Mutating an antibody Fv against bacterial glutaredoxin

The target was a bacterial glutaredoxin: MAQIVLYTKSYCPYSKNCKIFLEEKNVDYSEKIVEDDPTLEKEMETKSGGRTDTPQVFINDHHIGTFDDLKALDSQGELDKMLDL

The starting Fv, numbered sequentially along each chain, was: VH: QVQLVQSGAEVKKPGSSVKVSCKASGGSFSSDAFSWVRQAPGQGLEWMGGIIPIFDLANYAQKFQGRVTITADESTSTAYMELSSLRSEDTAVYYCARIEPGNLGHALDVWGQGTTVTVSS VL: QSVLTQPPSVSEAPRQRVTISCSGSSSFLGNYAINWYQQLPGKAPKLLIYYNDDRPSGVSDRFSGSKSGTSASLAISGLQSEDEADYYCAASGNGILAKVFGGGTQLTVL

Folding the sequences together gives this model.
């Protein structure tokens, strides 16, 4: 079962759309809301190689990228196997 | 205490292919990520591509797209890089290196010893 | 496509301090952490600094990294002849796999 972690901001449209995308695939995910949380913002930055934009997507502890990167993997036919679908 | 041991030096003719191996020990091969980086004589480091073995997911630098294939064999803890249609400018030392997920800014924290590939007619 | 730029060479006397710069576009450096690698002659690269200013276990505190605005720097204090090497700054590109390397800086200790 794939472990999915999202770092998000509450009012970020890309974060919202990323969650909808995963829910439409019927996969569970954990959400870490980083706005106004310096510890989580630092955690996201460190694990993403310095990124400050949201969402940042992790699958089984591997940094995938943003929602655009997740969609690119899906269009290439790679994502379902990574999600154990 | 992860170690990466690469296959030995190779001499190749133009137009042929080379496949370099990188055997990992002392770590969690399936959960790590691996990059291939080359260095031509007197030149800098150049990223070629990498793989996340648990996903069987490879990514390649645009320059090498279509000529490079990166694979992994989880049963032997070995990553492979194959470069086809070799040219003299592909003469270089080829390194594999590991990325431990989850921490440390995606750094390449363990490197193999390098494999010299010489392409000459 | 962002390119990391380093001076081709630097030199400094033993026991002195040297800095090696690494620059790129402001959008690139603002979005990515910088790692540094040391490559001794004839050897594989070795991780020296990760995430701008952190040192792996076993790396001397004579080596320090910094990033400010659109530039990163590696500083080496108390220069020793064993520090003669090539030094590369690097960043991750998109996701965990992609890497961007600077052109490298050859350090000579005179």
């Amino acid at each position: 079962m794939a472990q999915i972690v999202l770092y998000t901001k509450s009012y970020c449209p890309y974060s919202k759309n990323c969650k909808i995308f995963l829910e439409e695939k019927n996969v569970d995910y954990s959400e870490k809301i980083v706005e106004d949380d310096p510890t989580l913002e630092k955690e996201m930055e460190t694990k993403s190689g310095g990124r400050t934009d949201t969402p940042q997507v992790f699958i089984n502890d591997h940094h995938i990228g943003t929602f655009d990167d997740l969609k690119a993997l899906d269009s290439q036919g790679e994502l379902d196997k990574m999600l154990d679908l | 205490q992860v170690q990466l041991v690469q296959s030995g030096a190779e001499v190749k003719k133009p137009g042929s292919s080379v496949k370099v191996s990188c055997k990992a020990s002392g770590g969690s091969f399936s959960s790590d990520a691996f990059s291939w980086v080359r260095q031509a004589p007197g030149q800098g480091l150049e990223w070629m591509g990498g793989i996340i073995p648990i996903f069987d997911l490879a990514n390649y630098a645009q320059k090498f797209q279509g000529r490079v294939t990166i694979t992994a064999d989880e049963s032997t803890s070995t990553a492979y890089m194959e470069l086809s249609s070799l040219r003299s400018e592909d003469t270089a030392v080829y390194y594999c290196a590991r990325i431990e997920p989850g921490n440390l800014g995606h750094a390449l924290d363990v490197w193999g010893q390098g494999t010299t590939v010489t392409v000459s007619s | 496509q962002s390119v990391l730029t380093q001076p081709p060479s630097v030199s400094e006397a033993p026991r002195q301090r040297v800095t090696i710069s690494c620059s790129g576009s402001s959008s690139f450096l603002g979005n990515y952490a910088i790692n540094w690698y040391q490559q001794l002659p004839g050897k594989a690269p070795k991780l020296l600094i990760y995430y701008n200013d952190d040192r792996p276990s076993g790396v001397s505190d004579r080596f320090s990294g910094s990033k400010s605005g659109t530039s990163a720097s590696l500083a080496i204090s108390g220069l020793q002849s064993e520090d003669e090497a090539d030094y590369y700054c690097a960043a991750s590109g998109n996701g965990i796999l992609a890497k961007v390397f600077g052109g490298g800086t050859q350090l000579t200790v005179l």

All structures and binding changes were computed predictions, not laboratory measurements.

The predicted interaction between the target and the VH G102->Y / VL I96->V variant was essentially unaffected. VH G102 had only grazed target K47, whereas the tyrosine packed against target D61. The valine kept the backbone hydrogen bond to target H63, but VL Y51 lost its hydrogen bond to target E45. The starting Fv remained the template.

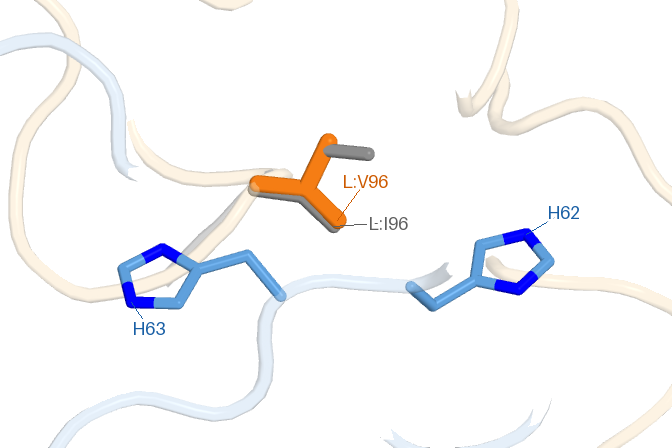
VL I96->V beside target H62 and H63, with the old side chain gray, the new one orange and target residues blue. Only one of the repeated predictions is pictured each time, with dashes for its possible hydrogen bonds; the discussion ignores those that don't recur across predictions.

With VH G105->A in place, the target was predicted to be engaged better than by the template. Glycine and alanine both barely reached target T46 and G49, so contacts did not explain the gain, although the methyl group may have steadied CDR-H3. This variant became the template.

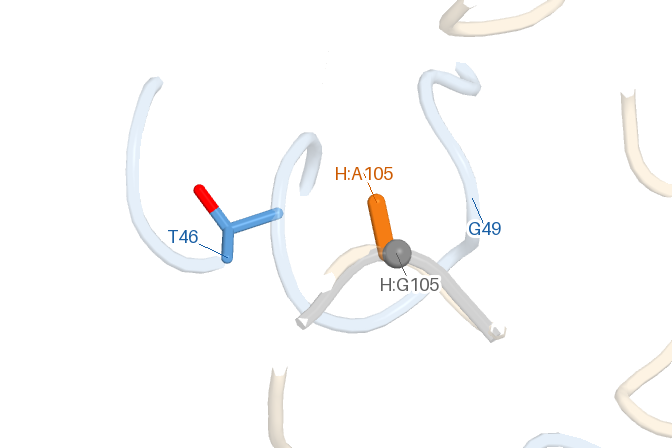
VH G105->A beside target T46 and G49.

VH F55->I / VH A105->V / VL N94->F was flagged as probably far looser than the template in the prediction. VH F55, in CDR-H2, had packed against target I59, N60, H62 and M82, and VL N94 had hydrogen-bonded to target R51 and D69. The variant could not be placed reliably, leaving its new contacts unknown.

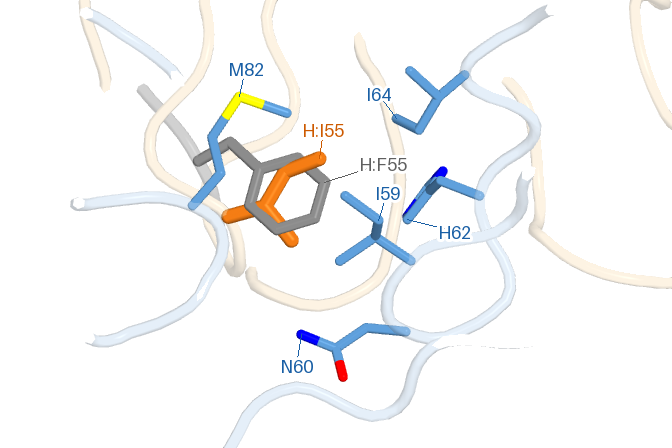
VH F55->I with target I59, N60, H62, I64 and M82.

When VH H106->L / VL N31->K was introduced, predicted binding improved greatly. The CDR-H3 leucine gave up a hydrogen bond to the target K47 backbone but still packed against target S48, G49 and H63. The CDR-L1 lysine traded a backbone hydrogen bond with target R51 for packing against it, despite their like charges. VL I96 gained contact with target L73, while it and VL N94 lost their hydrogen bonds. Nonpolar fit may have outweighed those bonds, though neither mutation could be credited alone. Both entered the template.

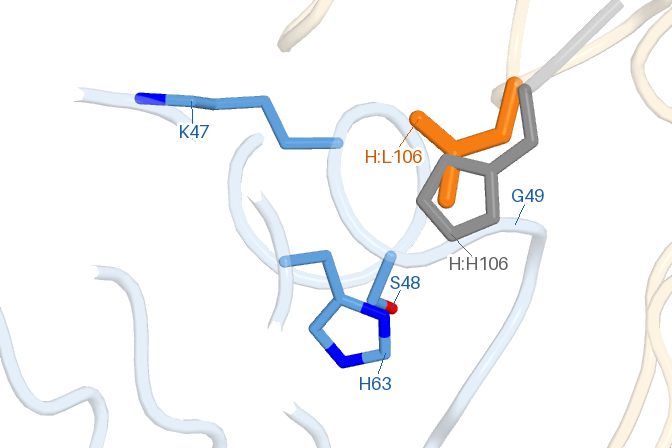
VH H106->L with target K47, S48, G49 and H63.

The modelled interaction with the VH P101->K / VL K31->W / VL I96->V variant suffered badly. VH P101 had rested against target D61 and H62, but lysine retained only the former. The tryptophan bonded to the target R51 backbone and packed against target T52 and D53. However, the valine lost target L73, and VH L106 lost target G49 and H63.

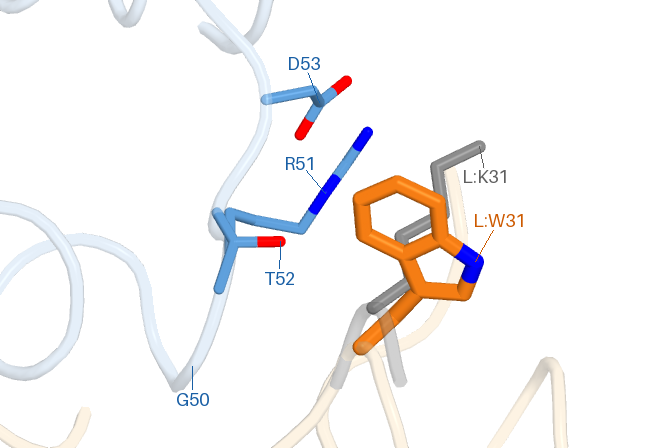
VL K31->W with target G50, R51, T52 and D53.

With VL Y32->P in place, predicted engagement was far worse than with the template. Tyrosine had packed against target R51, whereas proline only brushed target G49 and G50. Neighboring VL K31 also lost the arginine. Aromatic rings pair well with arginine, so losing the ring probably mattered, and proline may also have distorted CDR-L1.

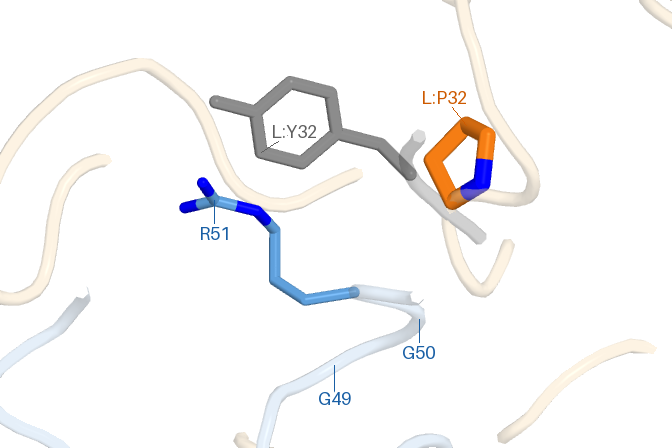
VL Y32->P with target G49, G50 and R51.

VH F55->T was predicted to bind far more loosely than the template. Phenylalanine had spanned target I59, N60, H62 and M82, while threonine reached only the methionine. This single mutation suggested that the partly hydrophobic patch needed a large nonpolar side chain to cover it.

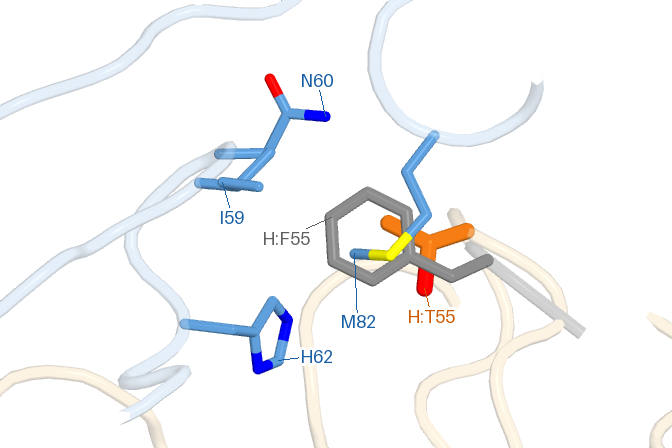
VH F55->T with target I59, N60, H62 and M82.

Introducing VH P101->N sharply weakened predicted binding. Asparagine preserved the packing against target D61 and H62 and added a hydrogen bond to the target N60 backbone, so contacts did not account for the loss. Proline's restricted backbone may have helped shape CDR-H3.

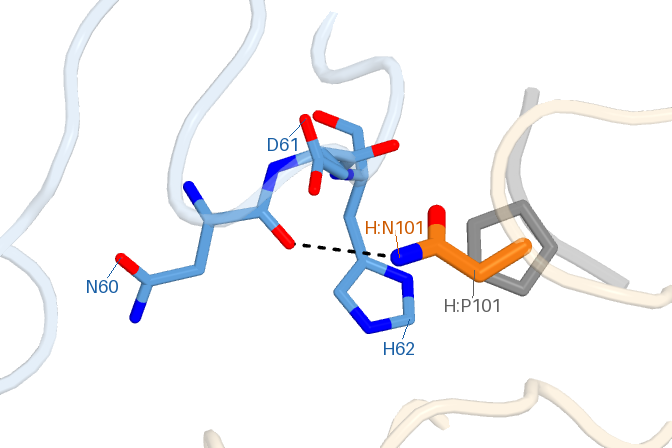
VH P101->N with target N60, D61 and H62.

The computed interaction with the VH I52->L / VH F55->Y / VH P101->A variant suffered severely. No trustworthy complex emerged. All three original residues had packed against target H62, so the mutations may together have disrupted the surface surrounding that histidine.

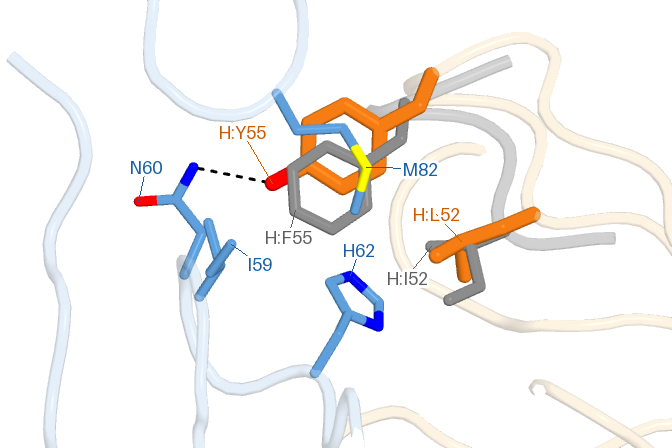
VH F55->Y / VH I52->L with target I59, N60, H62 and M82.

With VH A33->N / VH I52->L / VH F55->Y in place, the target was expected to be held far less well than by the template. Asparagine hydrogen-bonded to target H62, which alanine had hardly reached, and leucine kept the packing there. Tyrosine bonded to target N60 and, through backbone, K81, but of the phenylalanine's packing it retained only target M82. The added hydrogen bonds apparently did not replace the lost packing.

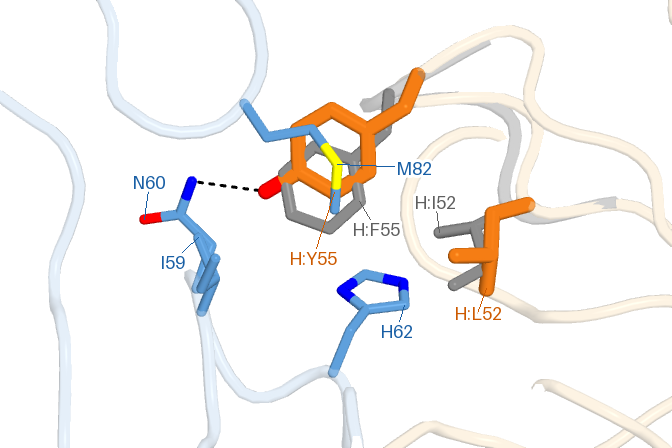
VH F55->Y / VH I52->L beside target I59, N60, H62 and M82.

VL F28->I / VL G30->N / VL N94->D was flagged by the prediction as probably tighter than the template. VL position 28 had no persistent target contact before or after, and VL position 30 lost a faint one with target T52. VL D94, in CDR-L3, just reached target R51. Their opposite charges may have helped, but such sparse contacts left the gain largely unexplained. All three mutations joined the template.

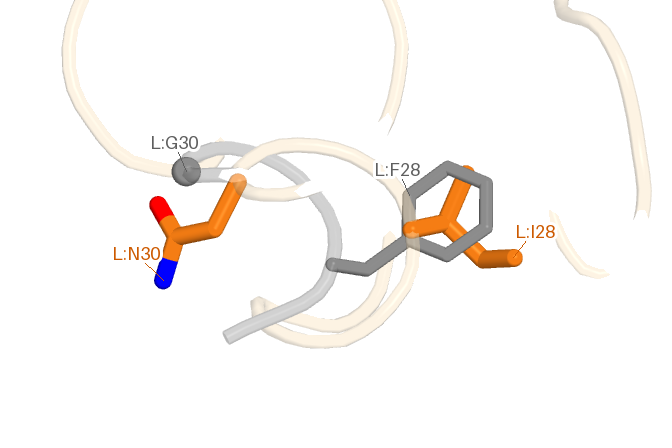
VL G30->N / VL F28->I, with no target residue near enough to draw.

When VH F55->D / VL Y32->R was introduced, predicted binding weakened drastically, and no dependable arrangement was found. The template's rings had covered the target I59 and M82 patch and target R51, respectively. Burying a carboxylate in the first site and setting arginine against arginine in the second could both have been costly.

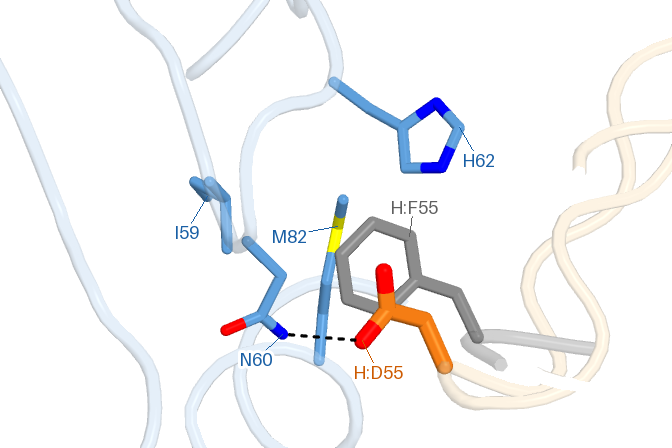
VH F55->D with target I59, N60, H62 and M82.

The predicted interaction with the VH P101->L / VH L106->D variant deteriorated greatly, and its contacts could not be modelled with confidence. The mutations removed the proline beside target D61 and H62 and put a charge where leucine had met target S48, G49 and H63. Either loop shape or nonpolar packing might have suffered.

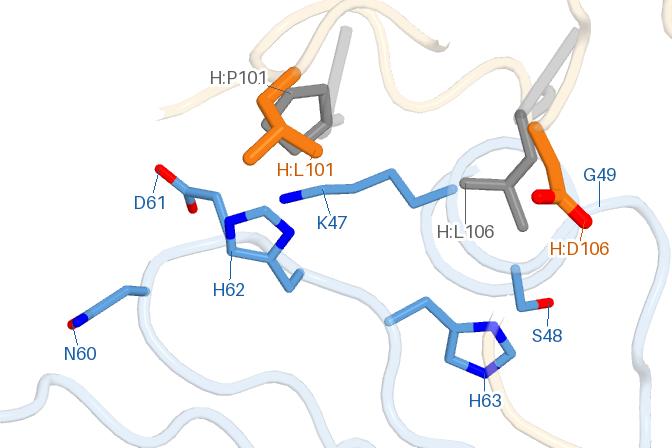
VH P101->L / VH L106->D with target S48, G49, D61, H62 and H63.

With VH G102->R / VL A33->P / VL I96->M in place, modelled engagement fell far below the template's. Arginine turned a glancing contact with target D61 into a salt bridge. Proline, which has no backbone NH, packed against target G49 and G50 but lost alanine's backbone hydrogen bond to target G49. Methionine gave up the contact with target I64. The losses seemingly outweighed the new charge pair.

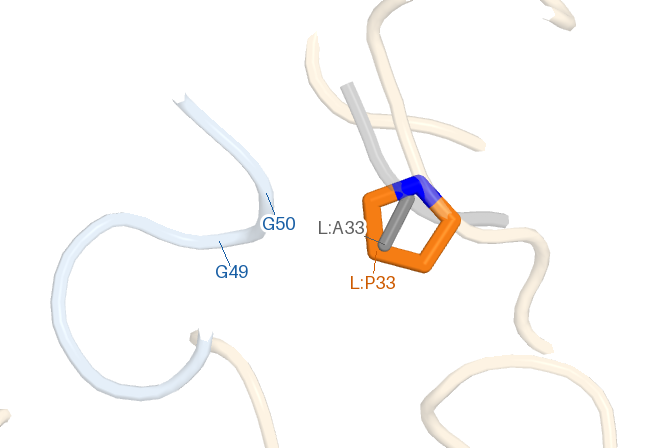
VL A33->P with target G49 and G50.

VL K31->T / VL A33->G / VL I96->L was predicted to be much looser than the template. Threonine still packed against target R51, without the like charge, and glycine kept the backbone bond to target G49. Leucine lost target I64 and only skimmed target H63. VH F55 and D56 also lost their backbone bonds to target K81, suggesting a wider shift.

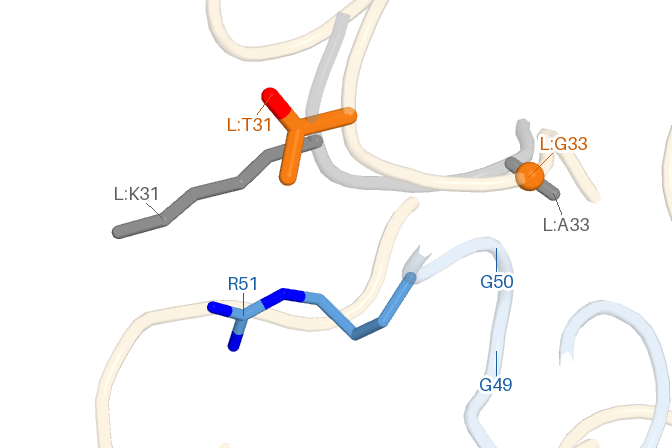
VL K31->T / VL A33->G with target G49, G50 and R51.

Introducing VH A105->V / VL Y32->M greatly reduced expected binding. Valine packed against target T46, K47 and S48, where alanine had made little contact, but adjacent VH L106 lost target H63. Methionine stayed against target R51 without tyrosine's hydrogen bond. Crowding in CDR-H3 or loss of the tyrosine could have been responsible.

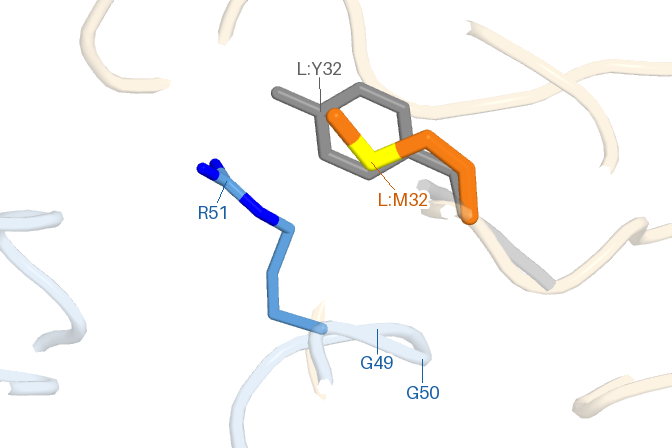
VL Y32->M with target G49, G50 and R51.

The computed interaction with the VH S31->W / VL Y32->G variant suffered heavily. The CDR-H1 tryptophan kept the backbone hydrogen bond to target H62 and added packing against target N60. Glycine, however, lost both the packing and the hydrogen bond to target R51, consistent with the earlier signs that VL Y32 mattered.

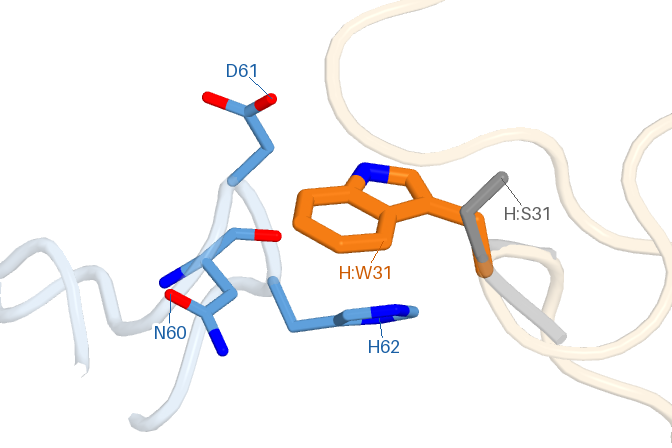
VH S31->W with target N60, D61 and H62.

The best design carried VH G105->A / VH H106->L / VL F28->I / VL G30->N / VL N31->K / VL N94->D. Its interface was confidently modelled, and its predicted binding was far better than that of the starting Fv.

Its sequence was: VH: QVQLVQSGAEVKKPGSSVKVSCKASGGSFSSDAFSWVRQAPGQGLEWMGGIIPIFDLANYAQKFQGRVTITADESTSTAYMELSSLRSEDTAVYYCARIEPGNLALALDVWGQGTTVTVSS VL: QSVLTQPPSVSEAPRQRVTISCSGSSSILNKYAINWYQQLPGKAPKLLIYYNDDRPSGVSDRFSGSKSGTSASLAISGLQSEDEADYYCAASGDGILAKVFGGGTQLTVL

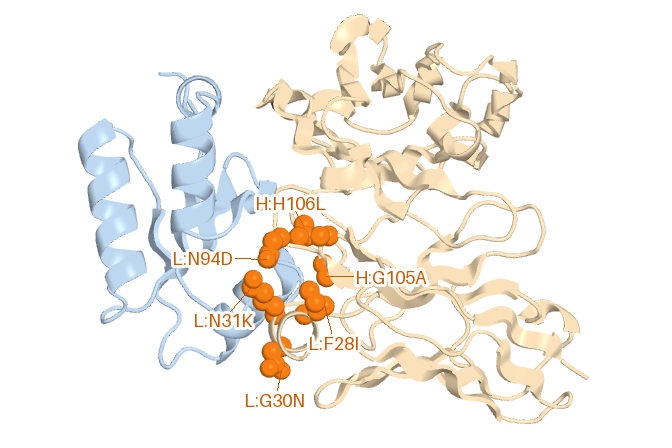
The final complex, with the target pale blue, the binder pale orange and mutated side chains as orange spheres.

The predictions favored a binder built around phenylalanine at VH 55 over target I59, N60, H62 and M82, proline at VH 101 against target D61 and H62, and tyrosine at VL 32 against target R51. Single mutations supported each of these, as well as alanine over glycine at VH 105. On the evidence of combined mutations only, they also favored leucine at VH 106 beside target H63, lysine at VL 31 and aspartate at VL 94 near target R51, isoleucine at VL 96 on target I64, and an intact backbone bond from VL A33 to target G49. They disfavored small or charged replacements for the two aromatic residues, proline at VL 32 or possibly VL 33, and new hydrogen bonds or salt bridges gained at the expense of established packing.